# Fitting a nanobody to a bacterial NIPSNAP domain

The site on this bacterial NIPSNAP domain-containing protein posed a mixed chemical problem. Helices offered aromatic and aliphatic surfaces, while the adjoining loop and strand presented charges and backbone groups that need new partners when they lose water.

Target sequence: MYISRLTFHTLPGRTHEVEEKLITLLHWVEKAGGGRARVMRTHFGSLGAPDLIFEQEVEDPGTLETQIKKVTENRDFQQWAKEVSALLEQSSKRELYQITSPQSRVISLGEAA

Starting nanobody: EVQLVESGGGVVQPGGSLRLSCAASGFTISRFNMAWYRQAAGIERELIASILDDGSTSYVDSVKGRFTISRDNSENTMYLQMNSLRAEDTGLYYCARLFDFYVLSVYWGQGTLVTVSS

Co-folded model of the target and the binder:
Amino acid sequence: MYISRLTFHTLPGRTHEVEEKLITLLHWVEKAGGGRARVMRTHFGSLGAPDLIFEQEVEDPGTLETQIKKVTENRDFQQWAKEVSALLEQSSKRELYQITSPQSRVISLGEAA
Amino acid sequence: EVQLVESGGGVVQPGGSLRLSCAASGFTISRFNMAWYRQAAGIERELIASILDDGSTSYVDSVKGRFTISRDNSENTMYLQMNSLRAEDTGLYYCARLFDFYVLSVYWGQGTLVTVSS
Repeated sequence: MYISRLTFHTLPGRTHEVEEKLITLLHWVEKAGGGRARVMRTHFGSLGAPDLIFEQEVEDPGTLETQIKKVTENRDFQQWAKEVSALLEQSSKRELYQITSPQSRVISLGEAA
Repeated sequence: EVQLVESGGGVVQPGGSLRLSCAASGFTISRFNMAWYRQAAGIERELIASILDDGSTSYVDSVKGRFTISRDNSENTMYLQMNSLRAEDTGLYYCARLFDFYVLSVYWGQGTLVTVSS
């Protein structure tokens, strides 16, 4: 199980506009068969922290690649991407994290279940 | 307003060199992933070189070792140095600002023509 995380640094005063546009991306990812996706706003962060994060769970990198292809094939995607890009201070970035077992880390020290 | 203006195209003999420029306005070029594309007659635009906001570069095999992408942050300008030019390098050359998570070109310049002929 993996987390795909997109990070956004917005122009000053434009974070709300980008957040609204990320709702459209949520719908496209869901239609492409995407798992649990969410938009998060950075509440408190160090210097250089993103203003917004778009995050989704995926089974594996191949599933993510298929979903990205489906999203980018939507006829409205190019215009959406141009509009979001105009509101950013820098290019968005993607990172893919492999989830370790959090229950094994916390609970399994006393039990092997 | 985001604008990209290419220049430096022209006619050159095989084996010659050209340097293309892409002057950016309305944004800081070093904060965005940037690329050069080319389009030969009857063919779709192809990505040939990119430079990421961290300065890392990549090239397609057909230009690797002959072309160098670079930028001058103080002049807000990206460059493509083209050496050992071949007839197959003839085409319109475009600079682009990328939308990072899908490697999607969202802003383009007008293009500059490069002709390689004897």

The structures and binding effects here came from a prediction model, so they are plausible estimates and not measurements. Residues are numbered sequentially along each chain, not by an antibody scheme. Every mutation was made in the nanobody, on the best design so far, called the baseline.

## 1. Position 101

Aspartate went in place of Phe101, a CDR3 residue that lay against target Leu6, Phe77 and Arg94. The mutant was a better predicted binder and became the baseline. Asp101 rested on target Lys93, and binder Phe99 gained target Ser92, though binder Tyr102 left target Ile68. A carboxylate probably suited this positively charged strand.

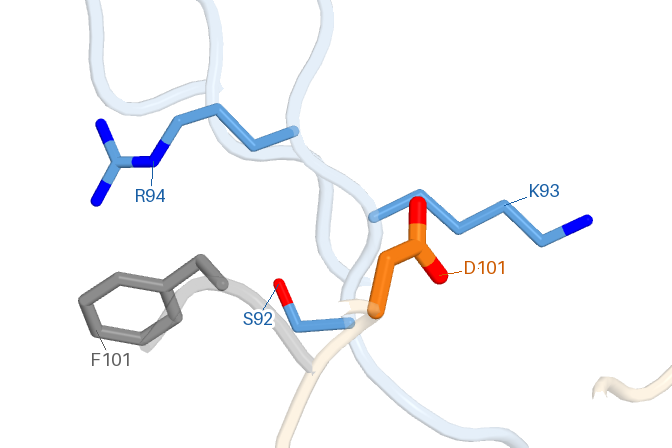
Aspartate (orange) in place of Phe101 (gray, overlaid on the new pose), with target Ser92, Lys93 and Arg94 in blue. These views use one predicted model apiece and draw its polar contacts as dashes; the text goes by what most predictions agree on, which may be fewer bonds.

## 2. Position 105

Alanine was put in place of Ser105, whose backbone hydrogen-bonded to target Gln78. This gave a better predicted binder and was kept. The bond persisted, and binder Tyr102 regained target Ile68, perhaps through a change in loop shape.

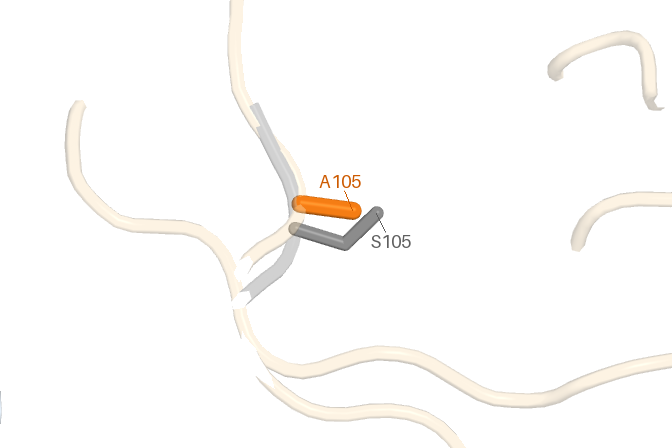
Alanine in place of Ser105.

## 3. Positions 53, 100 and 104

This mutant had serine in place of Asp53, asparagine in place of Asp100 and proline in place of Leu104. Asp53 had formed a salt bridge with target Lys93, while the others touched target Ser92 and Phe77, respectively. Predicted binding was about the same, so the baseline stayed. The bridge disappeared, Asn100 kept its contact, and Pro104 only grazed target Gln78. Binder Val103 took over target Phe77, possibly compensating.

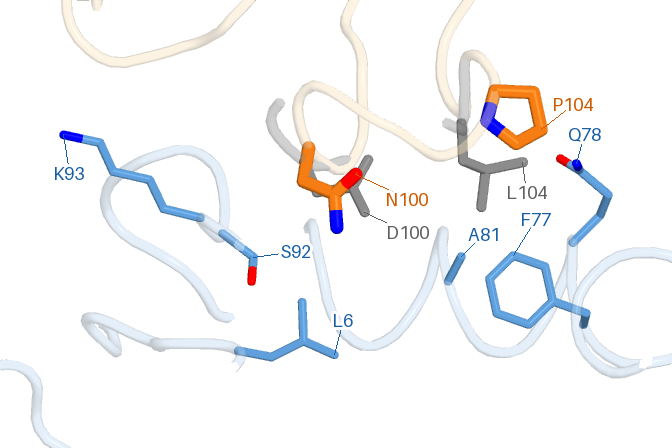
Proline at 104 and asparagine at 100, with target Phe77, Gln78 and Ser92.

## 4. Positions 33 and 104

Aspartate went in place of Asn33, whose backbone bonded to target Ser91, and threonine in place of Leu104, which touched target Phe77. The result, a better predicted binder, became the baseline. Both contacts survived, and Asp33 added a salt bridge to target Lys93. Either mutation could have supplied the gain.

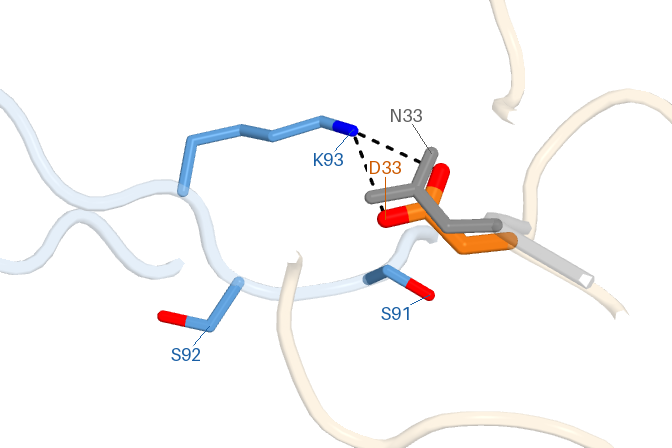
Aspartate in place of Asn33, with target Ser91, Ser92 and Lys93.

## 5. Positions 53 and 104

Serine in place of Asp53, a partner of target Lys93, came with proline in place of Thr104, which touched target Phe77. This poorer predicted binder was dropped. The salt bridge from 53 vanished, and Pro104 shifted to target Thr72. Binder Phe99 lost target Ser85, and binder Asp101 lost a hydrogen bond to the target Arg94 backbone, suggesting a disturbed CDR3.

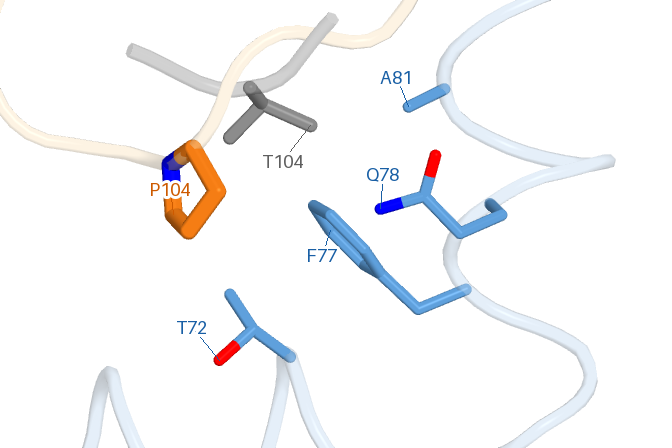
Proline in place of Thr104, with target Thr72 and Phe77.

## 6. Positions 31, 32 and 102

The mutations were serine in place of Arg31, proline in place of Phe32 and tryptophan in place of Tyr102. The first two residues had engaged target Glu89, Gln90 and Ser91, and the third target Ile68. The mutant was a far poorer predicted binder. Trp102 reached target Ile68 and Arg94, but Ser31 and Pro32 hardly met the loop. Proline's constrained backbone may have broken the main-chain bond between binder position 31 and target Ser91.

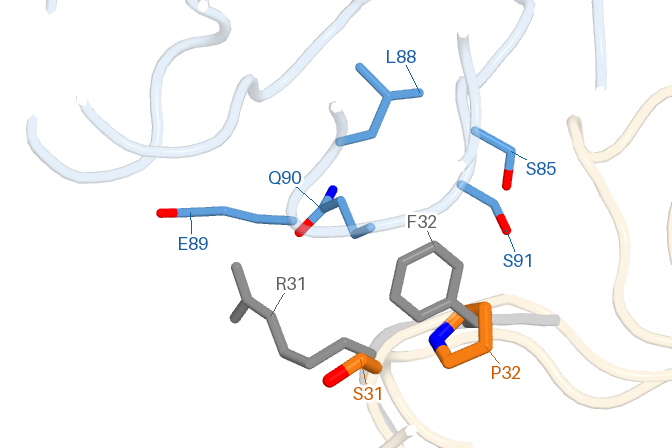
Serine at 31 and proline at 32, with target Glu89, Gln90 and Ser91.

## 7. Position 98

Threonine was tried in place of Leu98, whose backbone bonded to target Ser91. It made a poorer predicted binder. That bond remained, but binder Arg31 lost hydrogen bonds to target Glu89 and Gln90, as did binder Asp101 to target Arg94. Leucine may have helped position both binding loops.

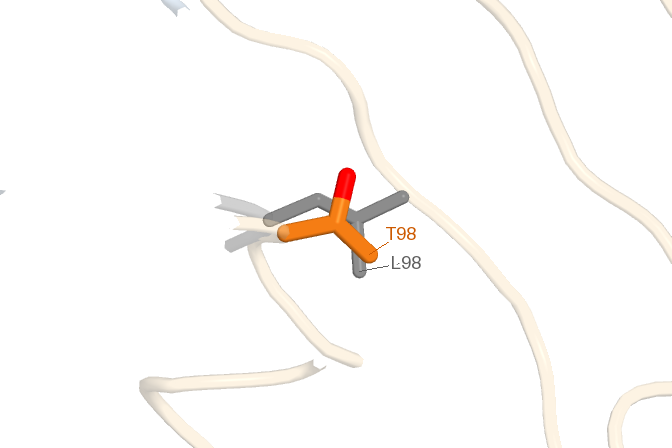
Threonine in place of Leu98.

## 8. Positions 33, 102 and 107

Glutamate went in place of Asp33, valine in place of Tyr102 and threonine in place of Tyr107. Asp33 had engaged target Ser91 and Lys93, and the tyrosines target Ile68 and Lys82, respectively. A far poorer predicted binder resulted. Glu33 preserved its contacts, whereas Val102 and Thr107 made no lasting ones, so lost ring packing was a plausible cause.

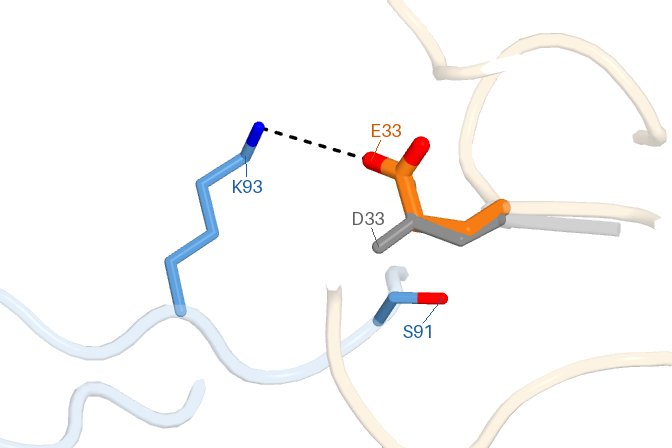
Glutamate in place of Asp33, with target Ser91 and Lys93.

## 9. Positions 33, 99 and 107

Threonines stood in place of Asp33, the partner of target Ser91 and Lys93, and Tyr107, the partner of target Lys82. Isoleucine went in place of Phe99, which nestled among target Phe8, Trp80, Ala81, Val84 and Ser85. This was a far poorer predicted binder. Thr33 lacked the salt bridge, Thr107 lost contact, and Ile99 reached target Leu88 but neither aromatic ring. Any of these losses could have contributed.

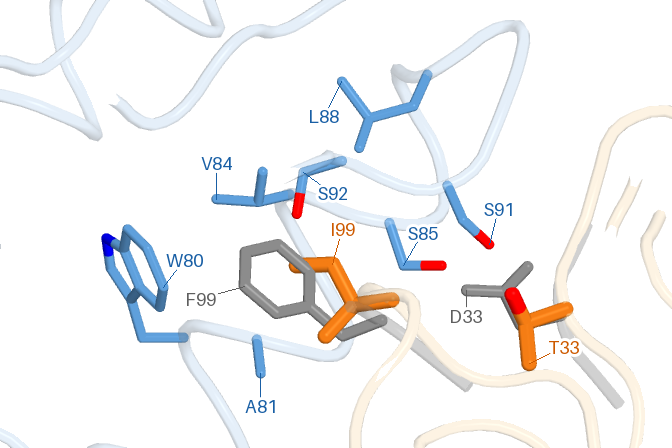
Isoleucine at 99 and threonine at 33, with target Trp80, Val84, Leu88 and Ser91.

## 10. Position 33

Asparagine returned in place of Asp33, which paired with target Lys93. The mutant was a comparable predicted binder, and aspartate was retained. Asn33 held target Ser91 without the salt bridge. That charge pair therefore seemed to add little, hinting that Thr104 had contributed to the fourth mutant's gain.

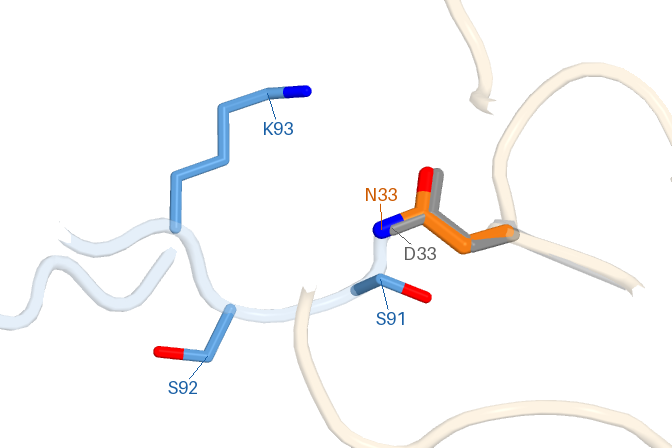
Asparagine in place of Asp33, with target Ser91, Ser92 and Lys93.

## 11. Position 31

Alanine went in place of Arg31, which had a salt bridge to target Glu89 and hydrogen bonds along that loop. Predicted binding hardly changed, and the baseline stood. Ala31 still touched target Gln90 and kept the main-chain bond to target Ser91. Arginine's extra interactions perhaps only repaid the cost of ordering and desolvating it.

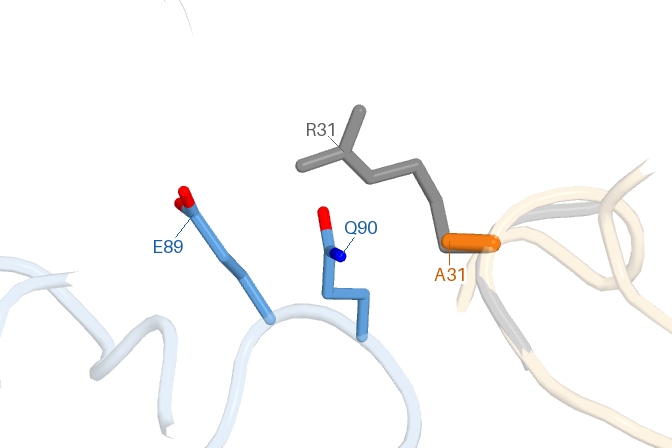
Alanine in place of Arg31, with target Glu89 and Gln90.

## 12. Positions 32, 53 and 104

This mutant carried histidine in place of Phe32, glutamine in place of Asp53 and valine in place of Thr104. The old residues had met the target's Glu89 to Ser91 loop, Lys93 and Phe77, respectively. It was a poorer predicted binder. His32 and Gln53 both hydrogen-bonded to target Ser91, and Val104 kept its contact. The new bonds apparently did not offset lost packing and a lost salt bridge.

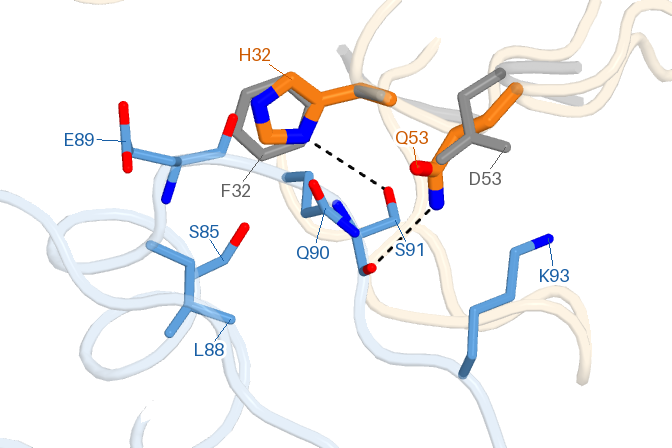
Histidine at 32 and glutamine at 53, with target Gln90, Ser91 and Lys93.

## 13. Position 107

Leucine was put in place of Tyr107, which lay against target Lys82. The outcome was a poorer predicted binder. Leu107 found no stable contact, suggesting that a broad ring was needed to reach lysine's hydrocarbon stem.

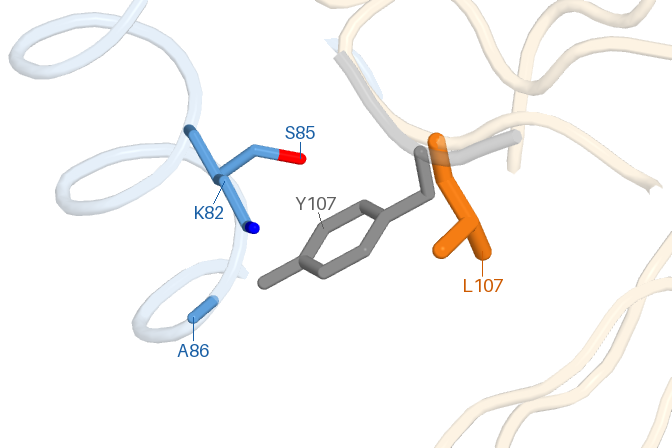
Leucine in place of Tyr107, with target Lys82, Ser85 and Ala86.

## 14. Positions 32, 33 and 104

Histidine went in place of Phe32, and leucines in place of Asp33 and Thr104. The first two had covered target Glu89 to Ser91 and Lys93, and the third target Phe77. Together they gave a far poorer predicted binder. His32 bonded to the loop backbone and Leu104 kept its contact, but Leu33 lacked the salt bridge, and binder Phe99 lost target Phe8 and Ser85. Since neutral asparagine was tolerated at 33, lost charge alone seemed an unlikely explanation.

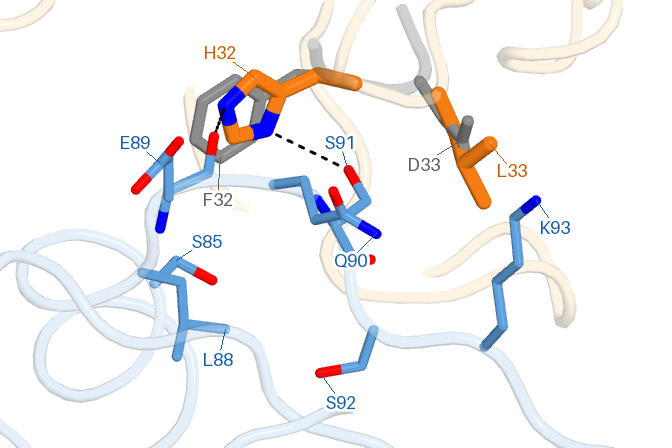
Histidine at 32 and leucine at 33, with target Glu89, Ser91 and Lys93.

## 15. Position 97

Glutamine was tried in place of Arg97, which hydrogen-bonded to both the backbone and side chain of target Ser85. The mutant was a poorer predicted binder. Gln97 kept only the side-chain bond, and binder Phe99 slipped off that serine. Arginine's reach and multiple donors probably mattered.

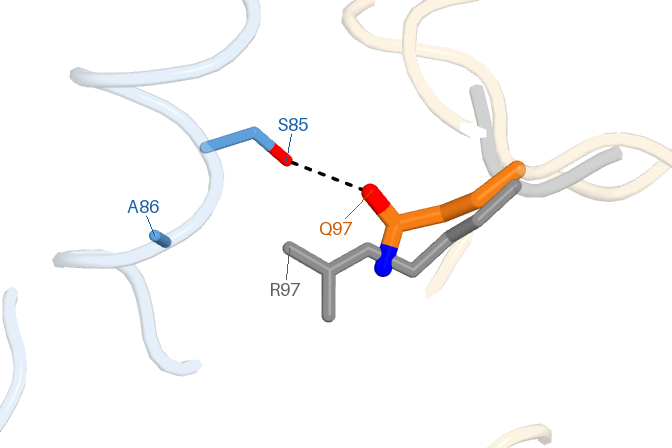
Glutamine in place of Arg97, with target Ser85 and Ala86.

## 16. Positions 52, 97 and 104

Aspartate went in place of Leu52, which grazed target Lys93, serine in place of Arg97, which held target Ser85, and tryptophan in place of Thr104, which touched target Phe77. This produced a far poorer predicted binder. Trp104 spread over target Ile68, Thr72 and Phe77, but Asp52 and Ser97 had no steady partners. Losing arginine likely contributed, given the preceding mutant.

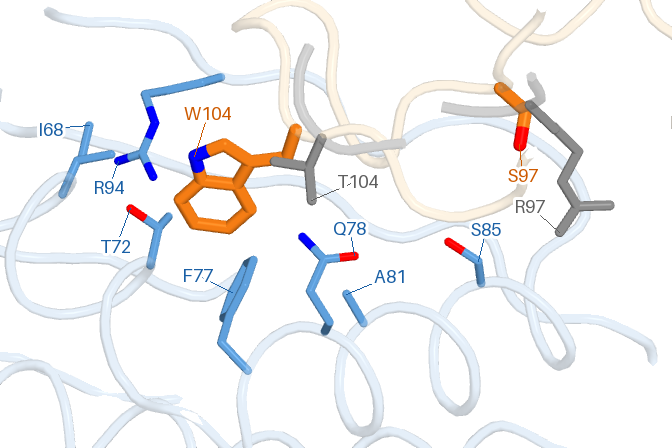
Tryptophan at 104 and serine at 97, with target Ile68, Thr72, Phe77 and Ser85.

## 17. Positions 31, 102 and 103

The mutations were threonine in place of Arg31, asparagine in place of Tyr102 and leucine in place of Val103. Arg31 had engaged target Glu89 to Ser91, Tyr102 touched target Ile68, and Val103 had no regular partner. This better predicted binder became the baseline. Thr31 lost the salt bridge but kept bonds to the backbone of target Glu89 and Ser91. Asn102 only brushed target Ile68 and Thr72, and Leu103 made no lasting contact. These contacts did not explain the gain.

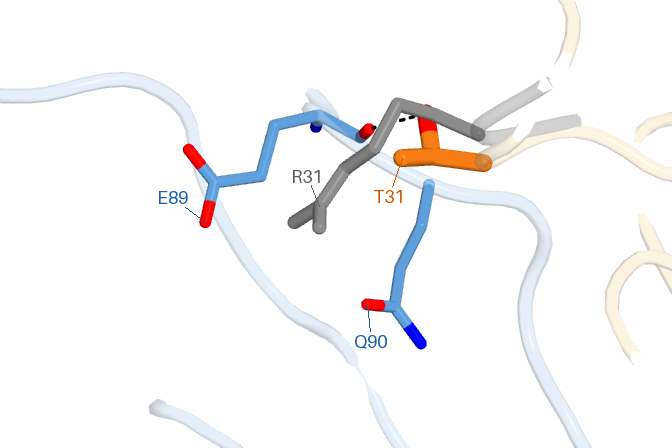
Threonine in place of Arg31, with target Glu89 and Gln90.

## What the predictions favored

The best design carried Thr31, Asp33, Asp101, Asn102, Leu103, Thr104 and Ala105. It was a far better predicted binder than the start, with a confidently modelled interface.

Final nanobody: EVQLVESGGGVVQPGGSLRLSCAASGFTISTFDMAWYRQAAGIERELIASILDDGSTSYVDSVKGRFTISRDNSENTMYLQMNSLRAEDTGLYYCARLFDDNLTAVYWGQGTLVTVSS

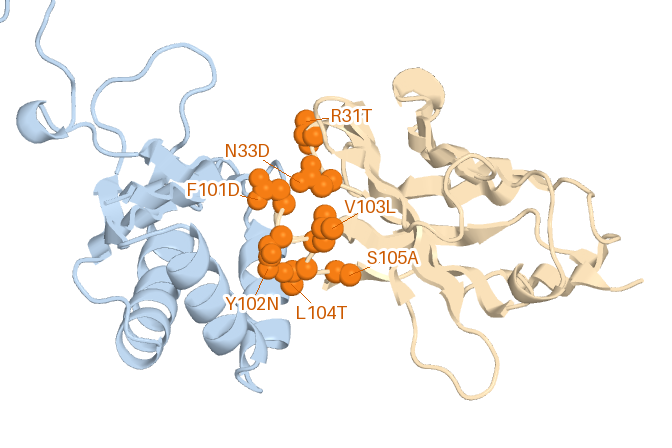
The final complex, with the target pale blue, the nanobody pale orange and its mutated side chains as orange spheres.

The predictions favored a binder that hydrogen-bonded through its backbone to target Ser91 and Ser92, using positions 31, 33, 98, 99 and 101. Single mutations supported arginine at 97 for target Ser85, leucine at 98, aspartate at 101 beside target Lys93, alanine at 105 and an aromatic ring at 107 against target Lys82.

Combined mutations suggested, less firmly, keeping Phe32 on the target loop, Phe99 against target Phe8 and Trp80, and threonine at 104 by target Phe77. Position 33 accepted aspartate or asparagine, and position 31 needed no charge.

The changes to avoid were shortening Arg97, removing the Tyr107 ring, putting threonine at 98 and, probably, introducing proline at 32. Extra contacts and salt bridges did not by themselves ensure a better predicted binder.